Biochemist: The target is protein-L-isoaspartate O-methyltransferase: MDITDFTAELLAFGEPTHFEPAFARIRNDLFARLAGHGFRAIALETDRVAALDGEFSHGFGELEANRQLLAWLREYNEAAAEPLTFHGFDAPTEMFSAPSPRTYLEHAGDYLGLDVDIAALTGDDERWSRPEAILDPAESPGASPEARELRVIADDLLMTLDARVEPAAHVARIHAIAGLDLLRYHAASARPGDRDTRIARLAGVRAVIMARNLLDIHASQPGRTLVFAHNAHLGSGAGAIVASRLGDRYAFIAGSLGHSEALGLGEPAADTCEGHLQRDTDGWQLTAEIPAGHTREDADYRYAPLTRELLDSADAVLHIA

The starting minibinder is: MDDDDDSDDNMDLFFEFLIELIRKYDPDIDEEGIDKMLRFHDTISLKPSPEVRKLFREWKRRR

The predicted pose of the binder on its target:
């Protein structure tokens, strides 16, 4: 099948790992073609605020394919009657931490002339960003009286910004969203519970944040959007929430990987999902035929094998041999 | 970009740091639990944030 056969308004392309650069390279080639088929936006698994400045979170700016995407978008837009847009939809969380909401709320508040000292309520940024704030509910500021007051302030900022129509208000609004998202993430981190409950709660908050960002991007862009992220976000979590709202206007292509020198990943066993696809693939292929097979065994946390559960959510598979 | 001449040694120390931090707050965690924590907290990002790198450097100094 061809990528242009999809009619969904949000077309999601997943990868099973962040550590195989071929997925991002193929993504770029596909988006260049899709721009001729009503696609006006691309949304990546990166911080939404950072993306406003053409930046990437968590080192993704070191991927050549990501730098090449931004360069190509600039070149395309020089000649285009209607420009293509670049977005991030990820939560502004960090590895084992989540930052203070301070700078995000200050940006929105300064735009509106808010007469409240945000920094006095948040305190030091390290109070929020230290790993203890996520790993230990007792060390979290997320349930503090100040955090609750900040959520009211953020909600009021968003109401005011939603009434504005000037382009600068849109930028301020995205900052207020990020600030409120961080307050909600930290509130969830402050709730006690066993490890599995705490992980599921935080994963759920992140999924809601991602889904809300995708729906907001969709509502702000009249054309179609290509979404690119880890399979885990697109087949469940955020993707499931978006699908519940959009129905057939959301489609998910699961990314599949056979061999990878970058990961030291050898040929998949013939009776695995990836093994079934590997037999029929030269280079890479896009297929609507969902593979049979077992889940591939893998001890490396960097690789997420295809599961039956993931494939049940997929409309197609893009397999890289 | 590979800008770290001793990246293998730093990566081993970085995983040691992460596991030590996890066990501080969950001392009975098993290997499956460590794997789940690592996958959840985006430790598979291409490069840690500047803030996480700062915490790692502080941890190295205390060793």
């Amino acid at each position: 099948m061809d990528i242009t056969d999809f009619t969904a308004e949000l077309l999601a392309f997943g990868e099973p790992t962040h550590f195989e650069p071929a997925f991002a390279r193929i993504r770029n080639d596909l988006f260049a073609r899709l721009a001729g088929h009503g696609f006006r936006a691309i949304a990546l698994e990166t911080d939404r605020v950072a993306a406003l400045d053409g930046e990437f979170s968590h080192g993704f700016g070191e991927l050549e394919a990501n730098r090449q995407l931004l360069a190509w978008l600039r070149e395309y837009n020089e000649a285009a009657a209607e420009p293509l847009t670049f977005h991030g939809f990820d939560a502004p969380t960090e590895m084992f931490s989540a930052p203070s909401p301070r700078t995000y709320l200050e940006h929105a508040g300064d735009y509106l002339g808010l007469d409240v000292d945000i920094a006095a309520l948040t305190g030091d940024d390290e109070r929020w960003s230290r790993p203890e704030a996520i790993l230990d509910p007792a060390e979290s500021p997320g349930a503090s009286p100040e955090a609750r007051e900040l959520r009211v302030i953020a909600d009021d900022l968003l109401m005011t910004l939603d009434a504005r129509v000037e382009p600068a208000a849109h930028v301020a609004r995205i900052h207020a969203i990020a600030g409120l998202d961080l307050l909600r993430y930290h509130a969830a981190s402050a709730r006690p519970g066993d490890r599995d409950t705490r992980i599921a709660r935080l994963a759920g908050v992140r999924a809601v944040i991602m889904a809300r960002n995708l729906l907001d991007i969709h509502a702000s862009q009249p054309g179609r959007t290509l979404v690119f992220a880890h399979n885990a976000h697109l087949g469940s979590g955020a993707g499931a929430i978006v699908a519940s709202r959009l129905g057939d206007r959301y489609a998910f292509i699961a990314g599949s990987l056979g061999h990878s020198e970058a990961l030291g990943l050898g040929e998949p066993a013939a009776d695995t999902c990836e093994g079934h696809l590997q037999r029929d693939t030269d280079g890479w292929q896009l297929t609507a035929e969902i593979p049979a097979g077992h889940t591939r065994e893998d001890a490396d946390y960097r690789y997420a094998p295809l599961t039956r559960e993931l494939l049940d959510s997929a409309d197609a598979v893009l397999h890289i041999a | 970009m590979d800008d770290d001449d001793d990246s293998d040694d730093n990566m081993d120390l970085f995983f040691e740091f992460l596991i030590e931090l996890i066990r501080k707050y969950d001392p009975d965690i098993d290997e499956e639990g460590i794997d789940k924590m690592l996958r959840f907290h985006d430790t598979i990002s291409l490069k840690p944030s500047p803030e996480v790198r700062k915490l790692f450097r502080e941890w190295k100094r205390r060793r």

Structural biologist: All the structures and binding effects here are predicted, not measured.

Biochemist: Does D6F+D42S favour or disfavour binding?

Structural biologist: It strongly favours predicted binding and becomes the best design so far. In the binder's second helix, Asp42 has no stable partner, whereas Ser42 rests against target Tyr301 and hydrogen-bonds to its backbone. A small hydroxyl plausibly suits that spot better than a carboxylate. Loop position 6 makes no lasting contact either way, but neither substitution is tested alone.

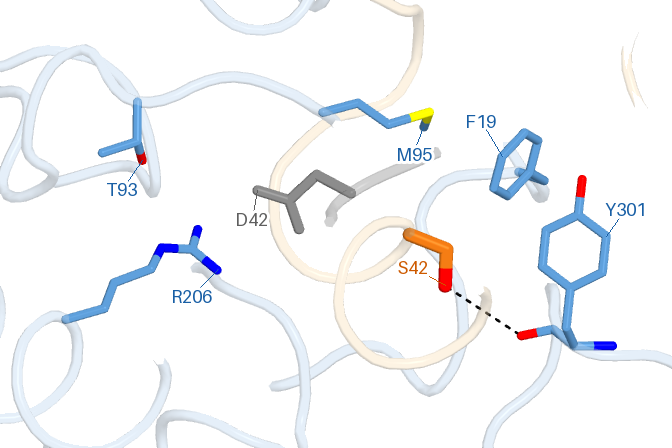
D42S among target Phe19, Thr93, Met95, Arg206 and Tyr301, with the old side chain gray, the new one orange and target residues blue. Here and below, any dashes link polar atoms that lie close in one sampled model; the text goes by what most predictions agree on, which may be fewer bonds.

Biochemist: On that background, is binding increased, decreased or unchanged by T43K+P48V?

Structural biologist: Greatly decreased, by prediction. The backbone of binder Thr43, in helix 2, hydrogen-bonds to target His18, Arg206 and His233. Lysine reaches target Ala232 but loses the His233 bond, perhaps because it is too long for the site. In the following loop, Val48 presses more closely on target Met95 than proline does. Either substitution could be responsible.

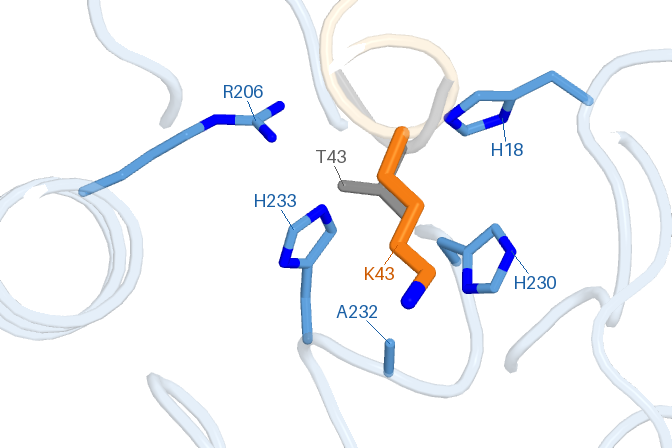
T43K with target His18, Arg206, His230, Ala232 and His233.

Biochemist: Should I worry about what I22V+L38F does to binding?

Structural biologist: Yes, binding is predicted to worsen. Shortening binder Ile22 in helix 1 nearly removes its contact with target Phe96. In helix 2, Phe38 keeps leucine's contact with target Tyr301 and adds Phe96, so the variant falls behind despite a new aromatic contact.

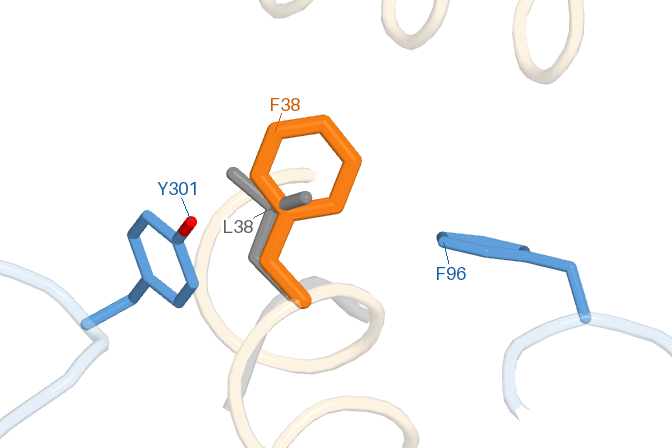
L38F with target Phe96 and Tyr301.

Biochemist: Would S49R+E51D favour or disfavour binding?

Structural biologist: It disfavours binding in the model. Binder loop residue Ser49 touches target Glu94 and hydrogen-bonds to Ser97. Arginine trades that bond for several contacts, including a salt bridge to target Asp47, while binder His41 loses its hold on target Phe96. Position 51, in helix 3, only grazes target Ser129 either way. Accommodating arginine may disturb neighbouring interactions, though its effect is not isolated.

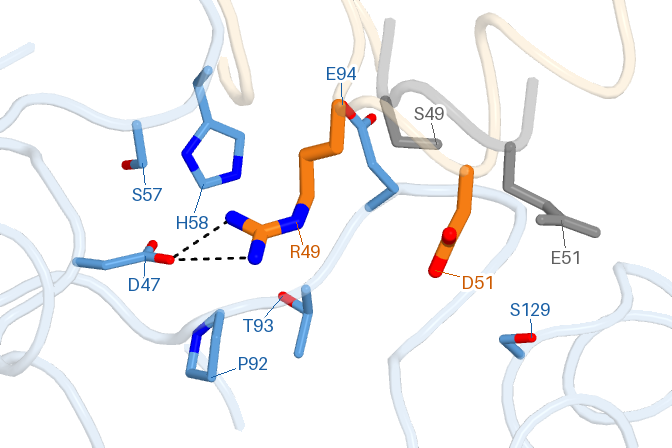
S49R+E51D with target Asp47, His58, Pro92, Glu94 and Ser129.

Biochemist: How would you classify the effect of P48Q?

Structural biologist: As a large decrease in predicted binding. Both residues merely brush target Met95, and binder Arg39 loses a hydrogen bond to the backbone of target Asp300. That hardly explains so large a drop. My inference is that proline's ring holds the loop in a useful shape.

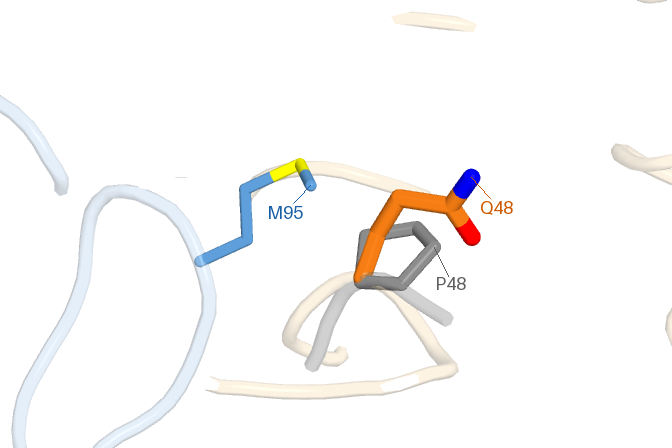
P48Q beside target Met95.

Biochemist: Is M37F+I44E any cause for concern?

Structural biologist: Yes, binding is expected to weaken. Both sit in helix 2. Phe37 gives up methionine's contact with target Arg195 and gains Phe96 and Leu135. Binder Ile44 lies against target Thr93, Glu94 and Arg206, but glutamate keeps only Arg206, adding a backbone hydrogen bond to it. A negative charge near target Glu94 may be unwelcome, although Phe37 could contribute too.

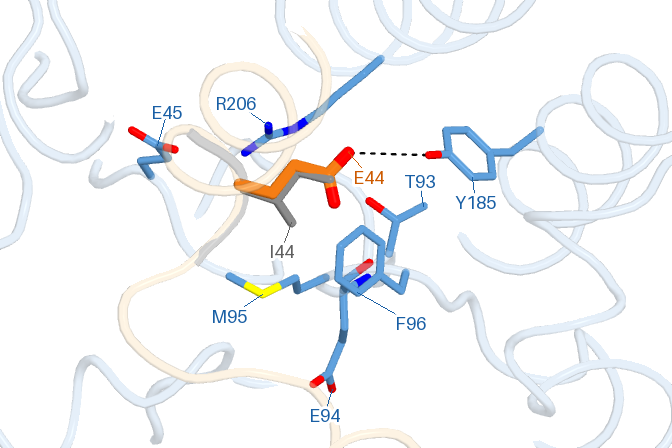
I44E with target Thr93, Glu94, Tyr185 and Arg206.

Biochemist: Does T43S work for or against binding?

Structural biologist: Against it, the prediction says. Serine hydrogen-bonds to target Arg206, but threonine's backbone bonds to Arg206 and His233 disappear, along with its packing against target His230. Threonine's extra methyl group probably helps seat this part of the binder.

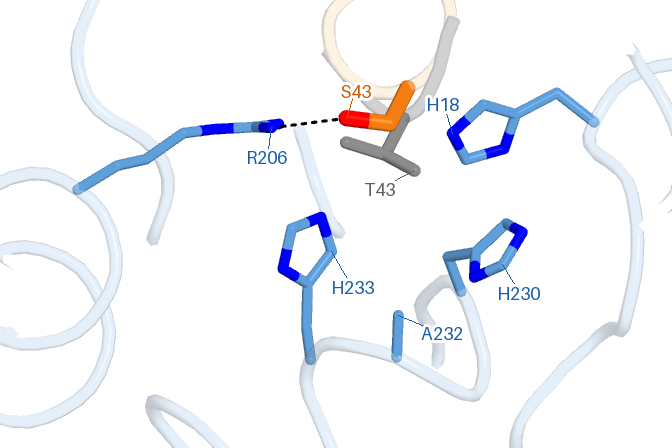
T43S with target His18, Arg206, His230 and His233.

Biochemist: Is binding increased, decreased or unchanged with H41Q+L46I?

Structural biologist: Predicted binding is increased, making this the best design so far. In helix 2, Gln41 preserves histidine's packing against target Phe96 and the hydrogen bond to its backbone. In the loop, Ile46 keeps target Phe19 and exchanges leucine's contacts with His18, His58, Gly59 and Phe60 for Arg302. Binder Met37 also reaches target Phe96. The contacts do not reveal which substitution helps.

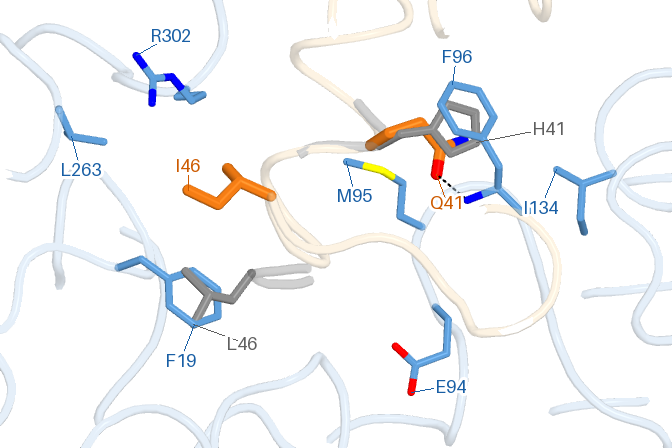
H41Q+L46I, with the old binder overlaid on the new pose, near target Phe19, Phe96 and Arg302.

Biochemist: With those carried forward, should I worry about I44L?

Structural biologist: Yes, binding is predicted to worsen sharply. Leucine still touches target Glu94 and Arg206, but a backbone hydrogen bond replaces the packing against His58. Binder Ser45 loses its own bond to target His58, and binder Ile46 leaves target Arg302. Moving the side chain's branch point seems to rearrange the adjoining loop, at least in this background.

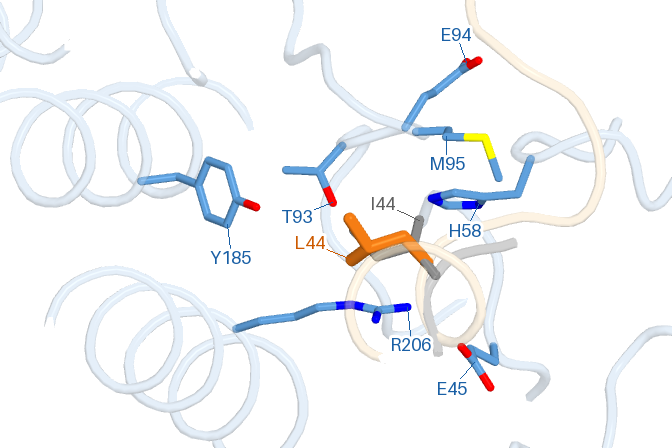
I44L with target His58, Thr93, Glu94 and Arg206.

Biochemist: Does I44T+I46L favour binding or disfavour it?

Structural biologist: It strongly disfavours modelled binding. Binder Thr44 gains hydrogen bonds to target Arg206 but loses His58, while Leu46 recovers its earlier contacts around target Gly59 and Phe60. Binder Thr43 and Ser45 lose hydrogen bonds to target Arg206 and His58, respectively. The new hydroxyl may compete with Thr43, but the variant also undoes part of the previous improvement's pair of substitutions.

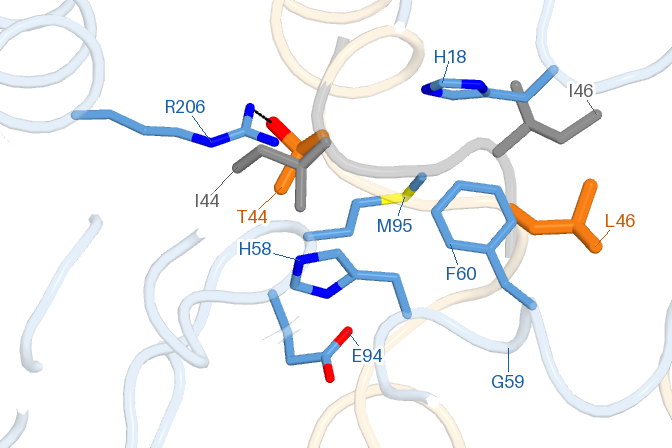
I44T+I46L with target His18, His58, Gly59, Phe60 and Arg206.

Biochemist: How do you classify F15K+I44L?

Structural biologist: Computed binding is decreased. In helix 1, Lys15 still lies against target Tyr301, though without phenylalanine's aromatic face. Leu44 again swaps packing against target His58 for a backbone bond, and also touches Met95. Binder Thr43 loses its bond to target His233. The contacts do not explain why the drop is smaller than with I44L alone.

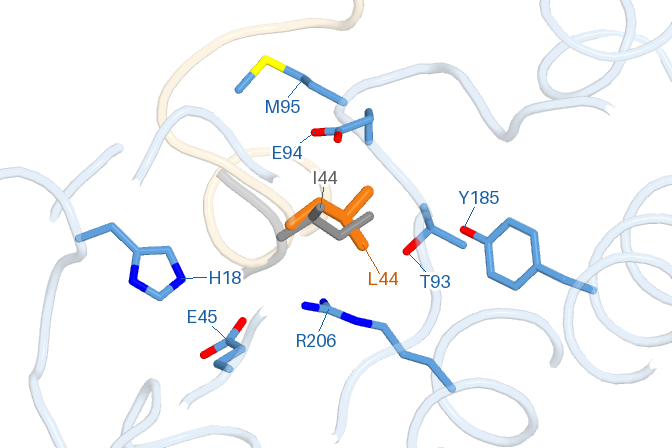
I44L with target His18, Glu94, Met95 and Arg206.

Biochemist: Need I worry about Y25H?

Structural biologist: No, it seems to leave predicted binding about the same, so Tyr25 stays. At this helix 1 position, histidine keeps the contacts with target Glu132 and Leu135 and loses Asp136. A smaller ring apparently covers enough of this patch.

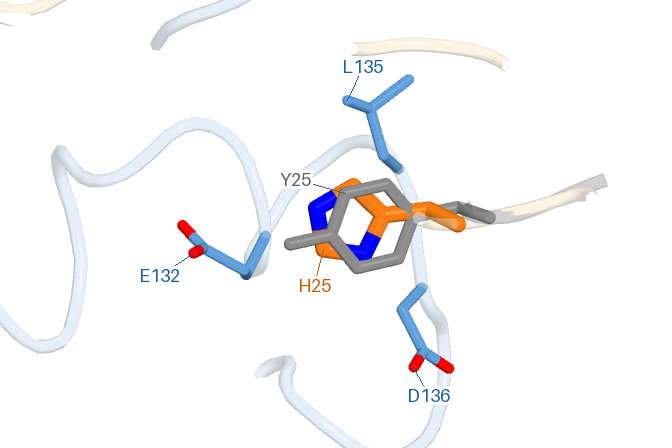
Y25H with target Glu132, Leu135 and Asp136.

Biochemist: Is S49G favourable or unfavourable for binding?

Structural biologist: Favourable, by prediction, and it becomes the best design so far. Glycine gives up serine's hydrogen bond to the backbone of target Met95 and most of its contact with Glu94. Elsewhere, binder Leu18, Met37 and Ile44 gain contacts with target Met95, Arg195 and Thr93, respectively. A smaller, more flexible loop residue may let the helices settle against the target.

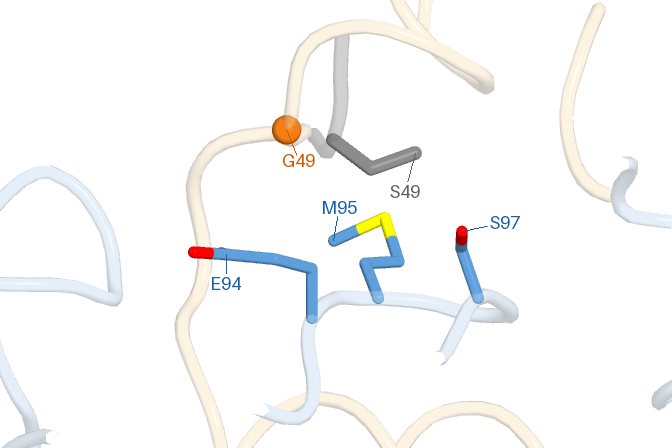
S49G with target Glu94, Met95 and Ser97.

Biochemist: With Gly49 in place, does S42A+I44L increase binding, decrease it or leave it unchanged?

Structural biologist: Binding is roughly unchanged in the model, and the pair is not kept. Ala42 loses serine's hydrogen bond to target Tyr301. Leu44 retains all of isoleucine's packing partners, including target His58, and adds a backbone bond to His18. Leucine's cost therefore appears to depend on context, with binder Ala42 or Gly49 possibly making room for it.

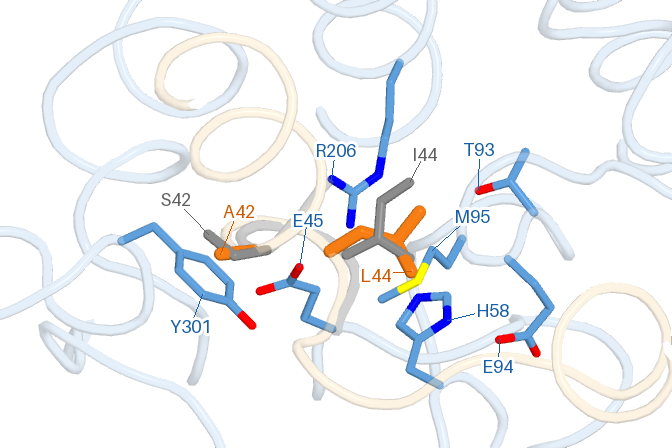
S42A+I44L with target His58, Thr93, Glu94, Arg206 and Tyr301.

Biochemist: Should L38F on its own concern me?

Structural biologist: Yes, binding is expected to worsen. Both side chains touch target Tyr301, but binder Arg39, Phe40 and Thr43 lose interactions with target Asp300, Leu202 and Arg206, respectively. The bulkier ring may nudge helix 2, and new backbone bonds to target His58 apparently do not compensate.

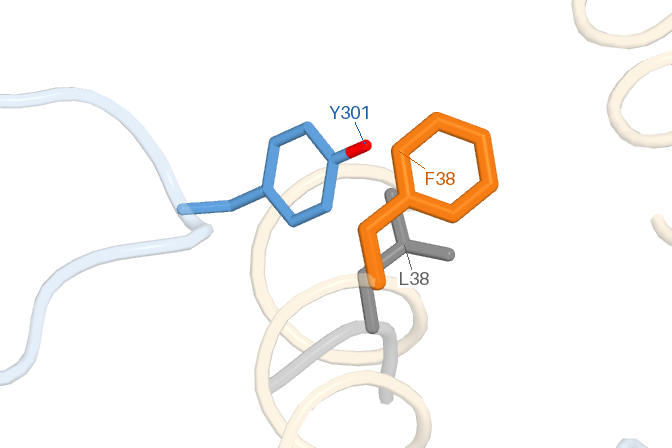
L38F beside target Tyr301.

Biochemist: Which design is best overall?

Structural biologist: The one carrying D6F+H41Q+D42S+L46I+S49G. It is predicted to bind far better than the starting design, and its interface is modelled with confidence.

Its sequence is: MDDDDFSDDNMDLFFEFLIELIRKYDPDIDEEGIDKMLRFQSTISIKPGPEVRKLFREWKRRR

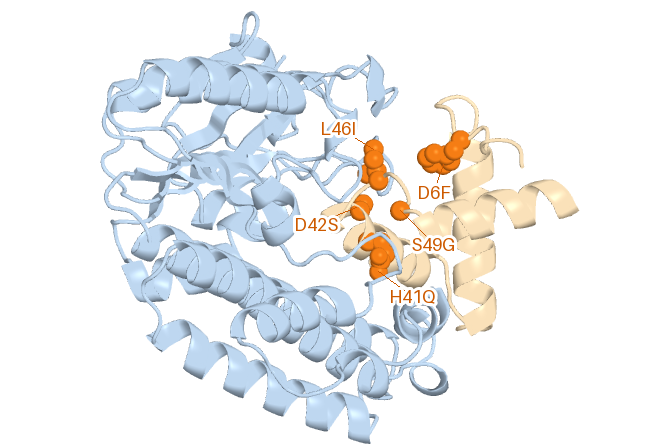
The whole final complex, with the target pale blue, the binder pale orange and side chains that differ from the start as orange spheres.

Biochemist: What does this target want from a binder?

Structural biologist: The predictions favour an interface centred on binder helix 2 and the following loop. They favour a small, neutral residue at 42 beside target Tyr301, threonine at 43 by target His18, Arg206 and His233, and isoleucine at 44 against target His58 and Glu94. In the binder loop they prefer Pro48 and Gly49, probably for backbone shape. Gln41 and Ile46 are supported only as a pair, and the gain with Ser42 comes together with Phe6.

Around that core, hydrophobic binder residues Phe14, Leu18, Ile22 and Met37 cover target Met95 and Phe96, while binder Phe40 meets target Ile199 and Leu202. Binder Asp26 and Lys36 form salt bridges with target Arg195 and Asp196, though their contribution is untested. Position 25 accepts tyrosine or histidine.

The predictions argue against phenylalanine at 38 and against replacing Thr43 or Pro48. Variants with polar residues at 44 or arginine at 49 also fare worse, albeit alongside other substitutions, and leucine at 44 is tolerated in only one context. Overall, they favour side chains that fit without disturbing their neighbours over those that simply add contacts.